# Side-chain edits in a nanobody designed against PemK

The target was the growth inhibitor PemK from Methanolobus halotolerans, although the sequence used may be only one domain of the protein. The site combined several strands with nearby loops, including a stretch near the N-terminus. All structures and outcomes here were computed, so they describe binding as a model forecast it and not as anyone measured it.

Target sequence: MMRHGNTWKKSGSRKNMIAKWEVAVVDYPFTDGSGKKLRPTLVLTDPIQNDVILCQVTTKKPQDNYAVTLTSADMEYGPIKYPSWIRINKIFTLETKFIEFSIGKINQSKQHEVSSVLAKLFKNT

Starting nanobody (VHH, 121 residues): QVQLQESGGGLVQAGGSLRLSCAASGRTDSIVRAGWFRQAPGTEREFVAAITLFDLKTYYADSVKGRFTISIDKAKNTVYLQMNSLKPEDTAVYYCAAVAHEDDGDFERYWGQGTQVTVSS

Predicted structure:
């Protein structure tokens, strides 16, 4: 039986901490019953103490106005296999120790776009 | 789906070497990271080594750095763990693991069945 918390990260070192704008794979607690899935997320902050703020990444186009596209062309490094959507409104906090690994980092153009949608989210709601 | 099968385990004397292999089949082009974990009796499974497929960067547990080397042959869909300077404390069941990017956008971990490595003094 596989346990949560079996991570691929280097032991003990904070020098490899997750950073803002990285696309991280996380073992996030269920809300939909599947139990086995690791979730792609976009890291929205550098660690604040031991926490980061993230938003969900999905391949299913959302119906709201707070999602932006994410393709391999948007990655500074670390290509992604499937065209995706960054769900800016699906925000949550996670301790850094629960991040399994980073896929890569979004490029500056996409960072600007995400920042603009974040601002829109909090201005309009 | 991804299937993983380990081979190459066995009995070896301390100071010896052993090479583990992990053959992947199925949707192998979806694999983004592969690696090795191990579990000794009465302990939790622990990380040993990993390799990221897009840039081939490698990662090691501190206890094996300098002694173990992970590598991959993408053409054969096979991940290797070269284990040198083996110690009795390396005795464990070694599991191959992979993380695949699934069609639904999520990632899934896959495990092999394990192969026993026993290092005698």
């Amino acid at each position: 039986m596989m346990r949560h918390g079996n991570t691929w990260k280097k032991s003990g070192s904070r020098k490899n901490m997750i950073a803002k704008w990285e696309v991280a794979v996380v073992d996030y607690p269920f809300t939909d019953g599947s139990g086995k899935k690791l979730r792609p997320t976009l890291v929205l902050t550098d660690p604040i103490q031991n926490d980061v703020i993230l938003c969900q990444v999905t391949t299913k186009k959302p119906q709201d106005n707070y999602a932006v596209t994410l393709t391999s062309a948007d990655m500074e490094y670390g290509p992604i296999k499937y065209p995706s959507w960054i769900r800016i409104n699906k925000i949550f906090t996670l301790e850094t120790k629960f991040i399994e690994f980073s896929i890569g980092k979004i490029n500056q153009s996409k960072q600007h776009e995400v920042s603009s949608v974040l601002a829109k989210l909090f201005k309009n709601t | 789906q991804v299937q993983l099968q380990e081979s190459g385990g066995g009995l070896v004397q301390a100071g010896g070497s052993l090479r583990l292999s992990c053959a992947a089949s199925g949707r192998t082009d979806s694999i983004v990271r592969a690696g090795w974990f191990r579990q000794a009796p009465g302990t939790e499974r622990e990380f040993v080594a990993a390799i990221t497929l897009f840039d081939l960067k490698t990662y090691y547990a501190d206890s094996v750095k300098g002694r173990f080397t992970i590598s991959i042959d993408k053409a054969k869909n096979t991940v290797y763990l070269q284990m040198n300077s083996l110690k009795p404390e390396d005795t464990a069941v070694y599991y191959c693991a992979a993380v695949a990017h699934e069609d639904d956008g999520d990632f899934e971990r896959y495990w092999g069945q394990g192969t026993q490595v026993t290092v005698s003094s």

Numbering runs sequentially along each chain and follows no antibody scheme. Each mutant was made from, and compared with, the best design up to that point, called the reference.

## R109T

Arg109, in the binder's CDR3, formed salt bridges with target Asp27 and Glu100 and lay against target Leu38. Per the model, R109T probably enhanced recognition of the target, and the mutant became the reference.

Thr109 gave up those partners to hydrogen bond with and pack against target Trp8. Elsewhere, binder Arg27 gained a hydrogen bond to target Tyr82 and binder Phe54 reached target Tyr77, while binder Asp29 lost a backbone hydrogen bond to target Lys81. Exposed salt bridges often contribute little because water competes for the charges, so a compact residue beside the tryptophan may have been the better trade.

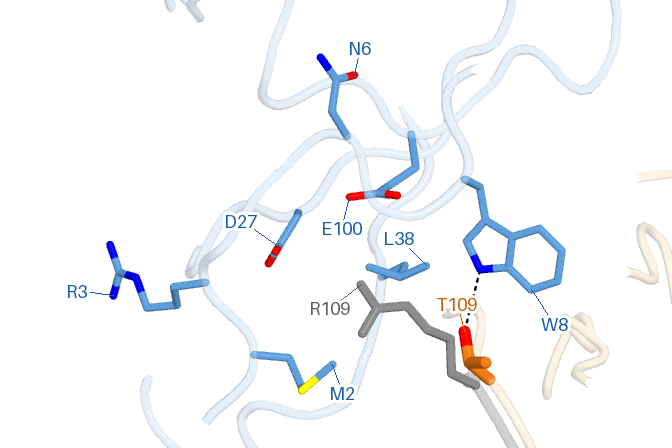
R109T, with the old side chain in gray, the new one in orange and target residues, including Trp8, Asp27, Leu38 and Glu100, in blue. Throughout, dashed lines are the polar contacts of just the one model drawn; only those that persist from model to model count as bonds in the text.

## F54L + D104N

Binder Phe54, in CDR2, rested on the target loop of Tyr77, Gly78 and Pro79. Asp104, in CDR3, made a salt bridge with target Lys37 and a backbone hydrogen bond to target Thr59. For F54L + D104N, the model expected binding to fall, so neither edit was kept.

Leu54 touched only Pro79, and neutral Asn104 retained the backbone bond without the salt bridge. Binder Val32 also lost contact with target Phe101. Either the smaller packing surface or the missing charge could have been responsible, since the edits came together.

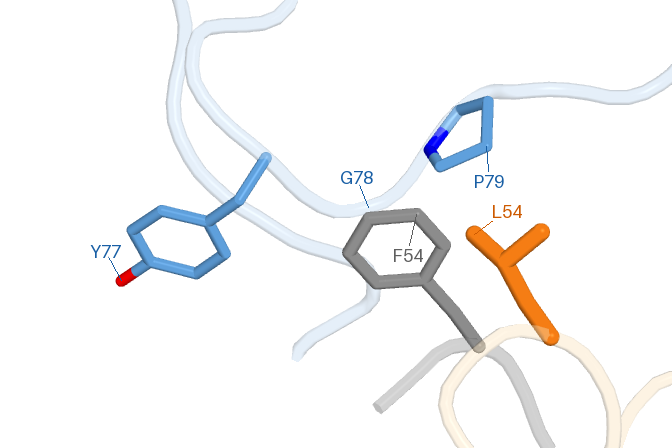
F54L beside target Tyr77, Gly78 and Pro79.

## F107L

Phe107, in CDR3, sat against a hydrophobic patch made of target Val25, Leu38, Pro40 and Ile103, and its backbone hydrogen bonded to that of Leu38. Relative to the reference, F107L made the predicted interaction weaker and was discarded.

Leu107 kept the backbone bond and most of the packing but no longer reached Ile103. Other contacts shifted too, including loss of the hydrogen bond from binder Thr109 to target Trp8. Leucine had suitable greasy chemistry but probably filled the patch less completely than an aromatic ring.

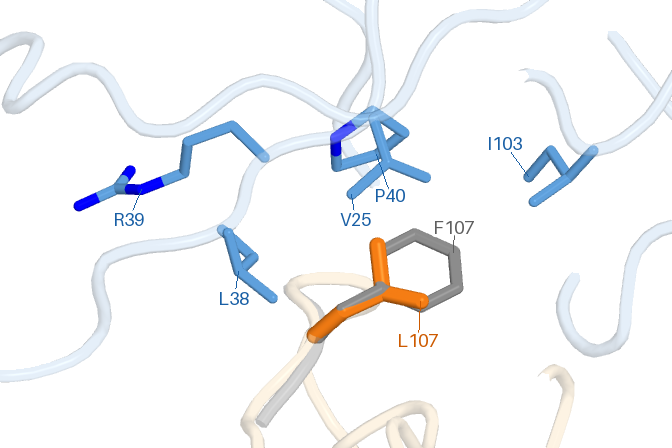
F107L among target Val25, Leu38, Pro40 and Ile103.

## A97Q

Ala97, at the base of CDR3, was one of several binder residues surrounding target Trp8. With A97Q, the modelled affinity fell, and the alanine stayed.

Gln97 found no stable partner on the target. Binder Phe37 lost its packing against target Thr7 and Trp8, and binder Arg33 lost its hydrogen bond to the Trp8 backbone. The longer, polar side chain probably intruded on the space that the tryptophan occupied.

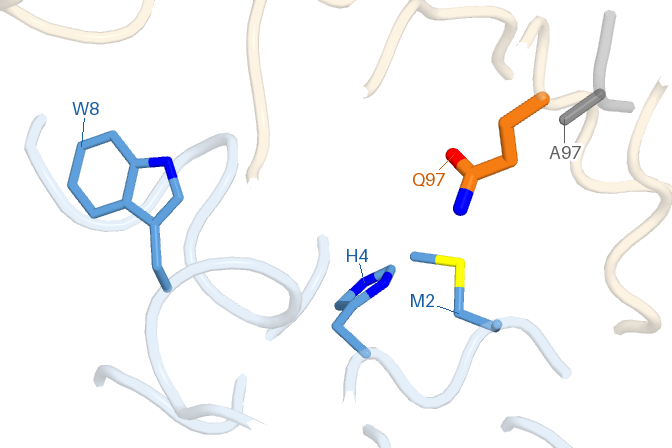
A97Q near target Met2, His4 and Trp8.

## F107E

The reference still had Phe107 on the patch of target Val25, Leu38, Pro40 and Ile103. By the prediction, the F107E mutant probably bound far less strongly, and it was dropped.

The model could not place this mutant on the target with confidence, so there were no reliable new contacts to read. Burying a carboxylate among nonpolar side chains means stripping away its water with nothing to compensate. That would explain why glutamate cost so much more than leucine, which at least preserved the hydrophobic character.

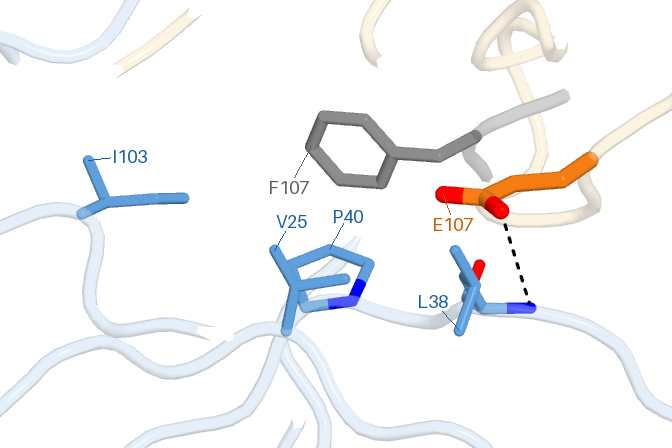
F107E with target Val25, Leu38, Pro40 and Ile103.

## H101N + D104K

His101, in CDR3, leaned on target Tyr82, while binder Asp104 paired with target Lys37 and bonded through its backbone to target Thr59. With H101N + D104K applied, computed binding was presumably reduced, and the reference stood.

Asn101 still touched Tyr82 and Lys104 kept the backbone bond, but the salt bridge was gone. Putting a positive charge near Lys37 was a plausible cause, although a contribution from the smaller residue at 101 could not be excluded.

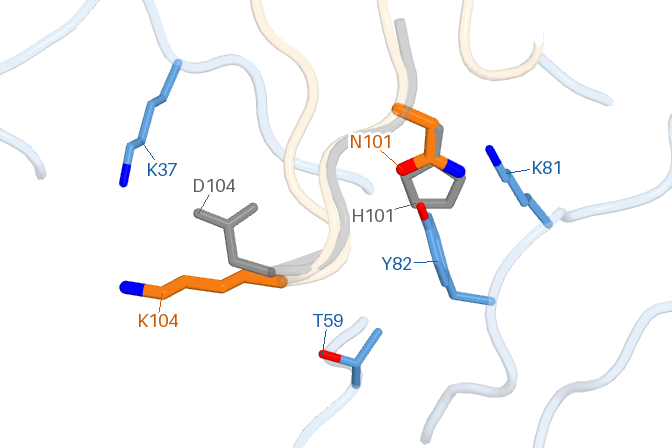
H101N + D104K near target Lys37, Thr59, Lys81 and Tyr82.

## H101W

Binder His101 had target Tyr82 as its only packing partner. Per the model, H101W probably improved recognition of the target, and this mutant took over as the reference.

Trp101 spread across target Ile80, Lys81, Tyr82 and Ile103 and added a backbone hydrogen bond to Tyr82. The large indole likely covered nonpolar surface that histidine could not reach. That apparently outweighed the loss of the hydrogen bond between binder Thr109 and target Trp8.

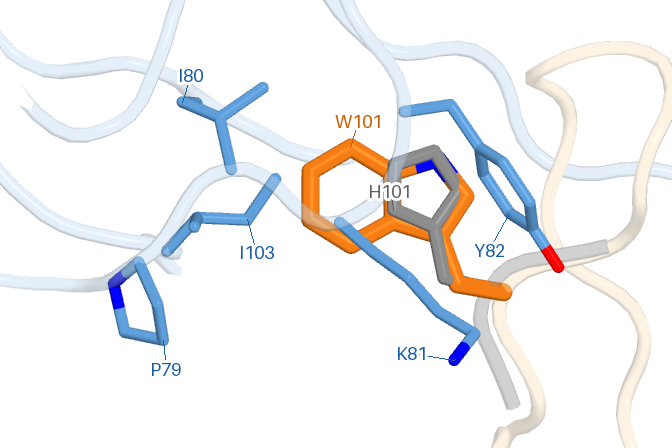
H101W against target Ile80, Lys81, Tyr82 and Ile103.

## W101F

The newly installed Trp101 lay over target Ile80, Lys81, Tyr82 and Ile103, with a backbone hydrogen bond to Tyr82. For W101F, the model expected binding to fall sharply, so tryptophan was retained.

Phe101 still packed on Ile80, Lys81 and Tyr82, but it missed Ile103 and lacked the hydrogen bond. Neither it nor the original histidine spanned the whole surface, which suggested that the reach of the fused rings mattered more than aromaticity alone. The contacts only partly explained so large a drop.

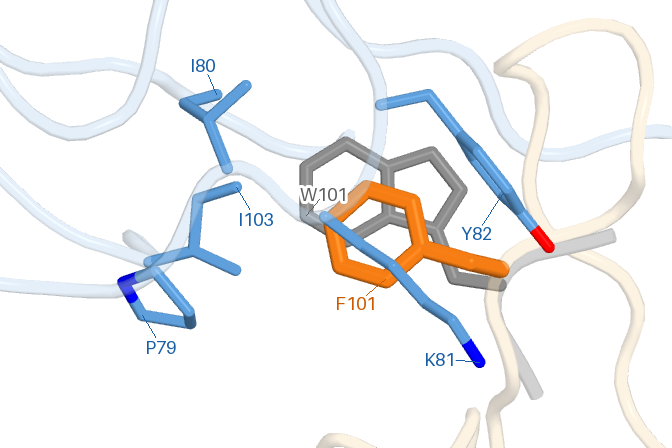
W101F with target Ile80, Lys81, Tyr82 and Ile103.

## D103Y

Asp103, in the binder's CDR3, hydrogen bonded to target Tyr82 and packed against it. Relative to the reference, D103Y made the predicted interaction neither clearly stronger nor weaker, and it was not adopted.

Tyr103 kept the packing and lost the hydrogen bond, and its ring found no additional partner. The bond may have been worth little, or the larger side chain may have made up for it.

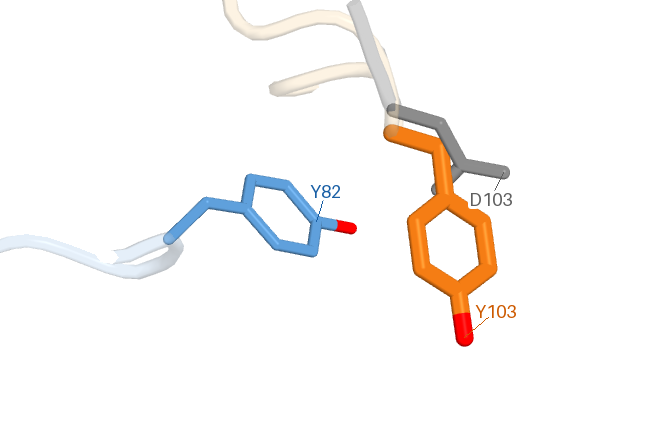
D103Y next to target Tyr82.

## D103P

Binder Asp103 was again the starting point, with its hydrogen bond and packing to target Tyr82. Under D103P, the modelled affinity held about steady, and the reference was unchanged.

Pro103 also touched Tyr82 without hydrogen bonding, while binder Ser30 and Phe54 picked up contacts with target Lys81 and Ile103, respectively. With aspartate, tyrosine and proline performing alike, this position seemed tolerant and its hydrogen bond dispensable.

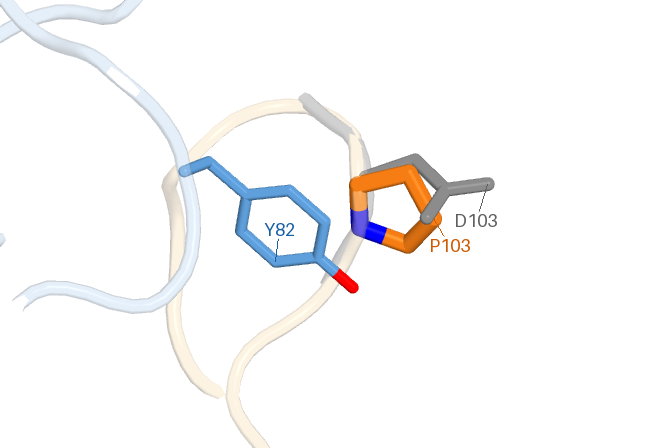
D103P next to target Tyr82.

## G105M

Gly105, in CDR3, only grazed target Pro40 and Thr59. The G105M mutant was predicted to bind much less strongly and was set aside.

Met105 packed against target Pro40, Val57, Thr59, Ile80 and Ser84. However, the backbone hydrogen bonds from binder Trp101 to target Tyr82 and from binder Asp104 to target Thr59 disappeared, as did the contact of binder Phe54 with target Pro79. Glycine probably allowed a close approach or a backbone shape that methionine disrupted, so the added contacts came at the expense of the surrounding loop.

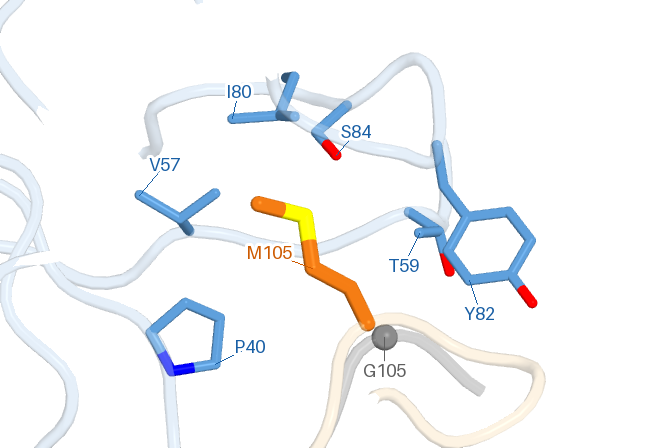
G105M among target Pro40, Val57, Thr59, Ile80 and Ser84.

## V99A + D106N

In CDR3, Val99 packed on target Trp8 and Phe101, while Asp106 lay against target Lys37 and Arg39 and formed a salt bridge with the latter. With V99A + D106N applied, binding was presumably enhanced according to the model, and both edits entered the reference.

Ala99 kept both aromatic partners, whereas Asn106 only brushed the target strand from Lys37 to Pro40. Binder Thr109 regained its hydrogen bond to target Trp8, and binder Ser30 formed one to target Lys81. Binder Phe47 left Trp8, and binder Trp101 lost its backbone bond to target Tyr82. A smaller residue at 99 may have let the surfaces settle together, but the contacts gave no clear explanation and neither edit was tested alone.

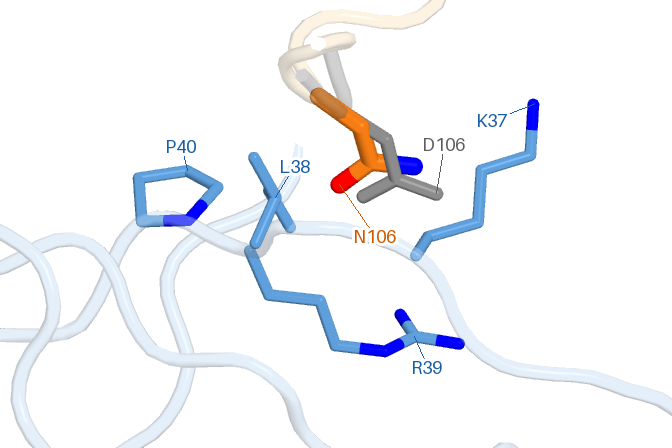
D106N beside target Lys37, Leu38, Arg39 and Pro40.

## A99S

Binder Ala99 now touched both target Trp8 and Phe101. Per the model, A99S probably impaired recognition of the target, so alanine remained.

Ser99 touched only Phe101. Binder Thr109 lost its hold on Trp8, and binder Ser30 lost its hydrogen bond to target Lys81. Gains elsewhere, including a salt bridge from binder Arg33 to target Glu100, did not compensate. Valine and alanine had both packed against the two rings, so the polar hydroxyl was the likely problem.

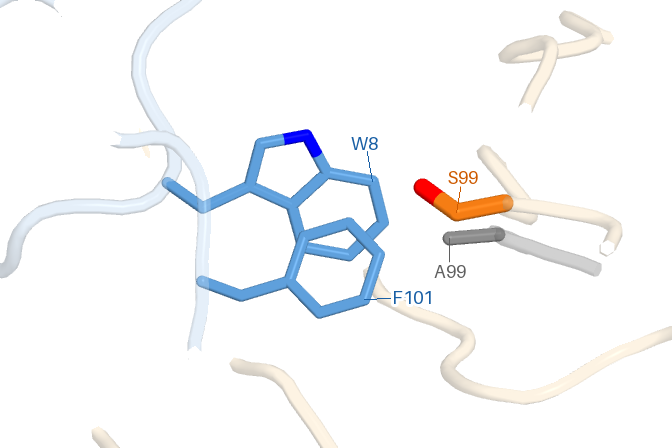
A99S near target Trp8 and Phe101.

## E108I

Glu108, in CDR3, had paired with target Lys37 in the starting design, but by now it made only glancing contact with target Arg3 and Leu38. For E108I, the model expected binding to hold, and the edit was not carried forward.

Ile108 packed against Lys37, while neighboring binder Phe107 lost its packing on Leu38. These changes may have cancelled, or the position may have been too peripheral to matter much.

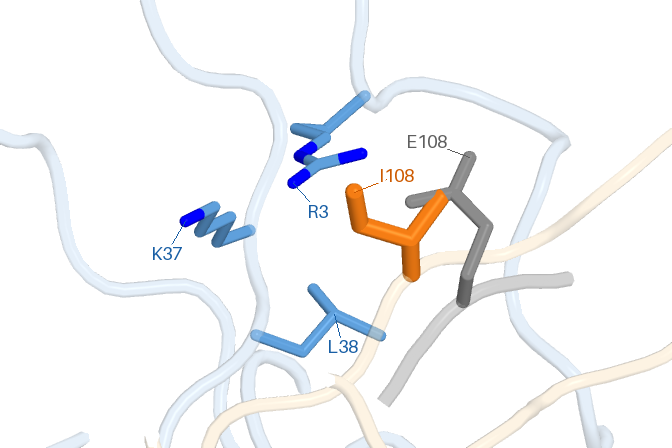
E108I near target Arg3, Lys37 and Leu38.

## A98G + D104W

Ala98, in CDR3, was only marginally in contact with target Trp8, and binder Asp104 still engaged target Lys37 and Thr59. Relative to the reference, A98G + D104W made the predicted interaction far weaker, and the pair was rejected.

Gly98 remained just as marginal, and Trp104 kept the backbone bond to Thr59 but lost the salt bridge. Glycine might also have loosened the base of the loop. Every mutant that replaced Asp104 fared worse, which pointed to its charge, though each carried a second edit.

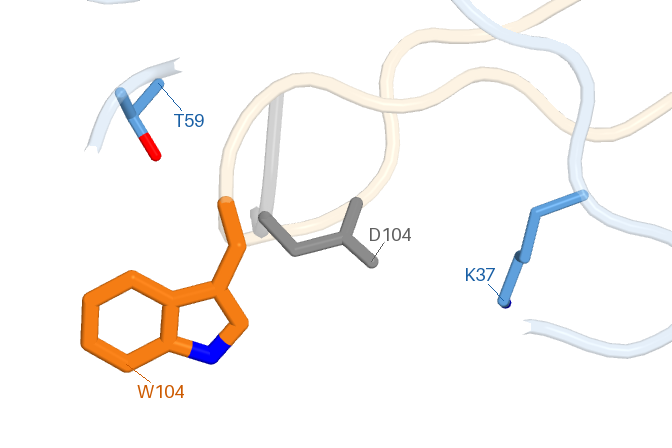
D104W beside target Lys37 and Thr59.

## The resulting design: V99A + H101W + D106N + R109T

The best design overall carried these four CDR3 edits. It was predicted to bind far better than the starting nanobody, and the model was confident in its interface.

Final sequence: QVQLQESGGGLVQAGGSLRLSCAASGRTDSIVRAGWFRQAPGTEREFVAAITLFDLKTYYADSVKGRFTISIDKAKNTVYLQMNSLKPEDTAVYYCAAAAWEDDGNFETYWGQGTQVTVSS

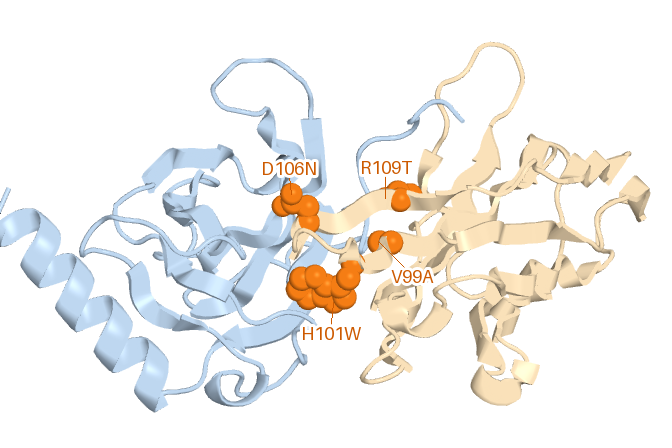
The whole final complex, with the target in pale blue, the binder in pale orange and the side chains that differ from the start as orange spheres.

## What this target wants from a binder

The predictions favored large aromatic side chains at two binder positions: tryptophan at 101, spanning target Ile80, Lys81, Tyr82 and Ile103, and phenylalanine at 107, on target Val25, Leu38, Pro40 and Ile103. Around target Trp8 they favored compact residues, with alanine at 97 and 99 and threonine at 109. Glycine was preferred at 105. On the weaker evidence of paired edits, so were aspartate at 104, facing target Lys37, and phenylalanine at 54, on the target's Tyr77 to Pro79 loop.

Binder positions 103 and 108 looked tolerant, and the salt bridges originally made by 106 and 109 appeared expendable. The changes to avoid, by these predictions, were a smaller side chain at 101 or 107, a charge at 107, polar replacements at 97 or 99, bulk at 105 and probably loss of the negative charge at 104.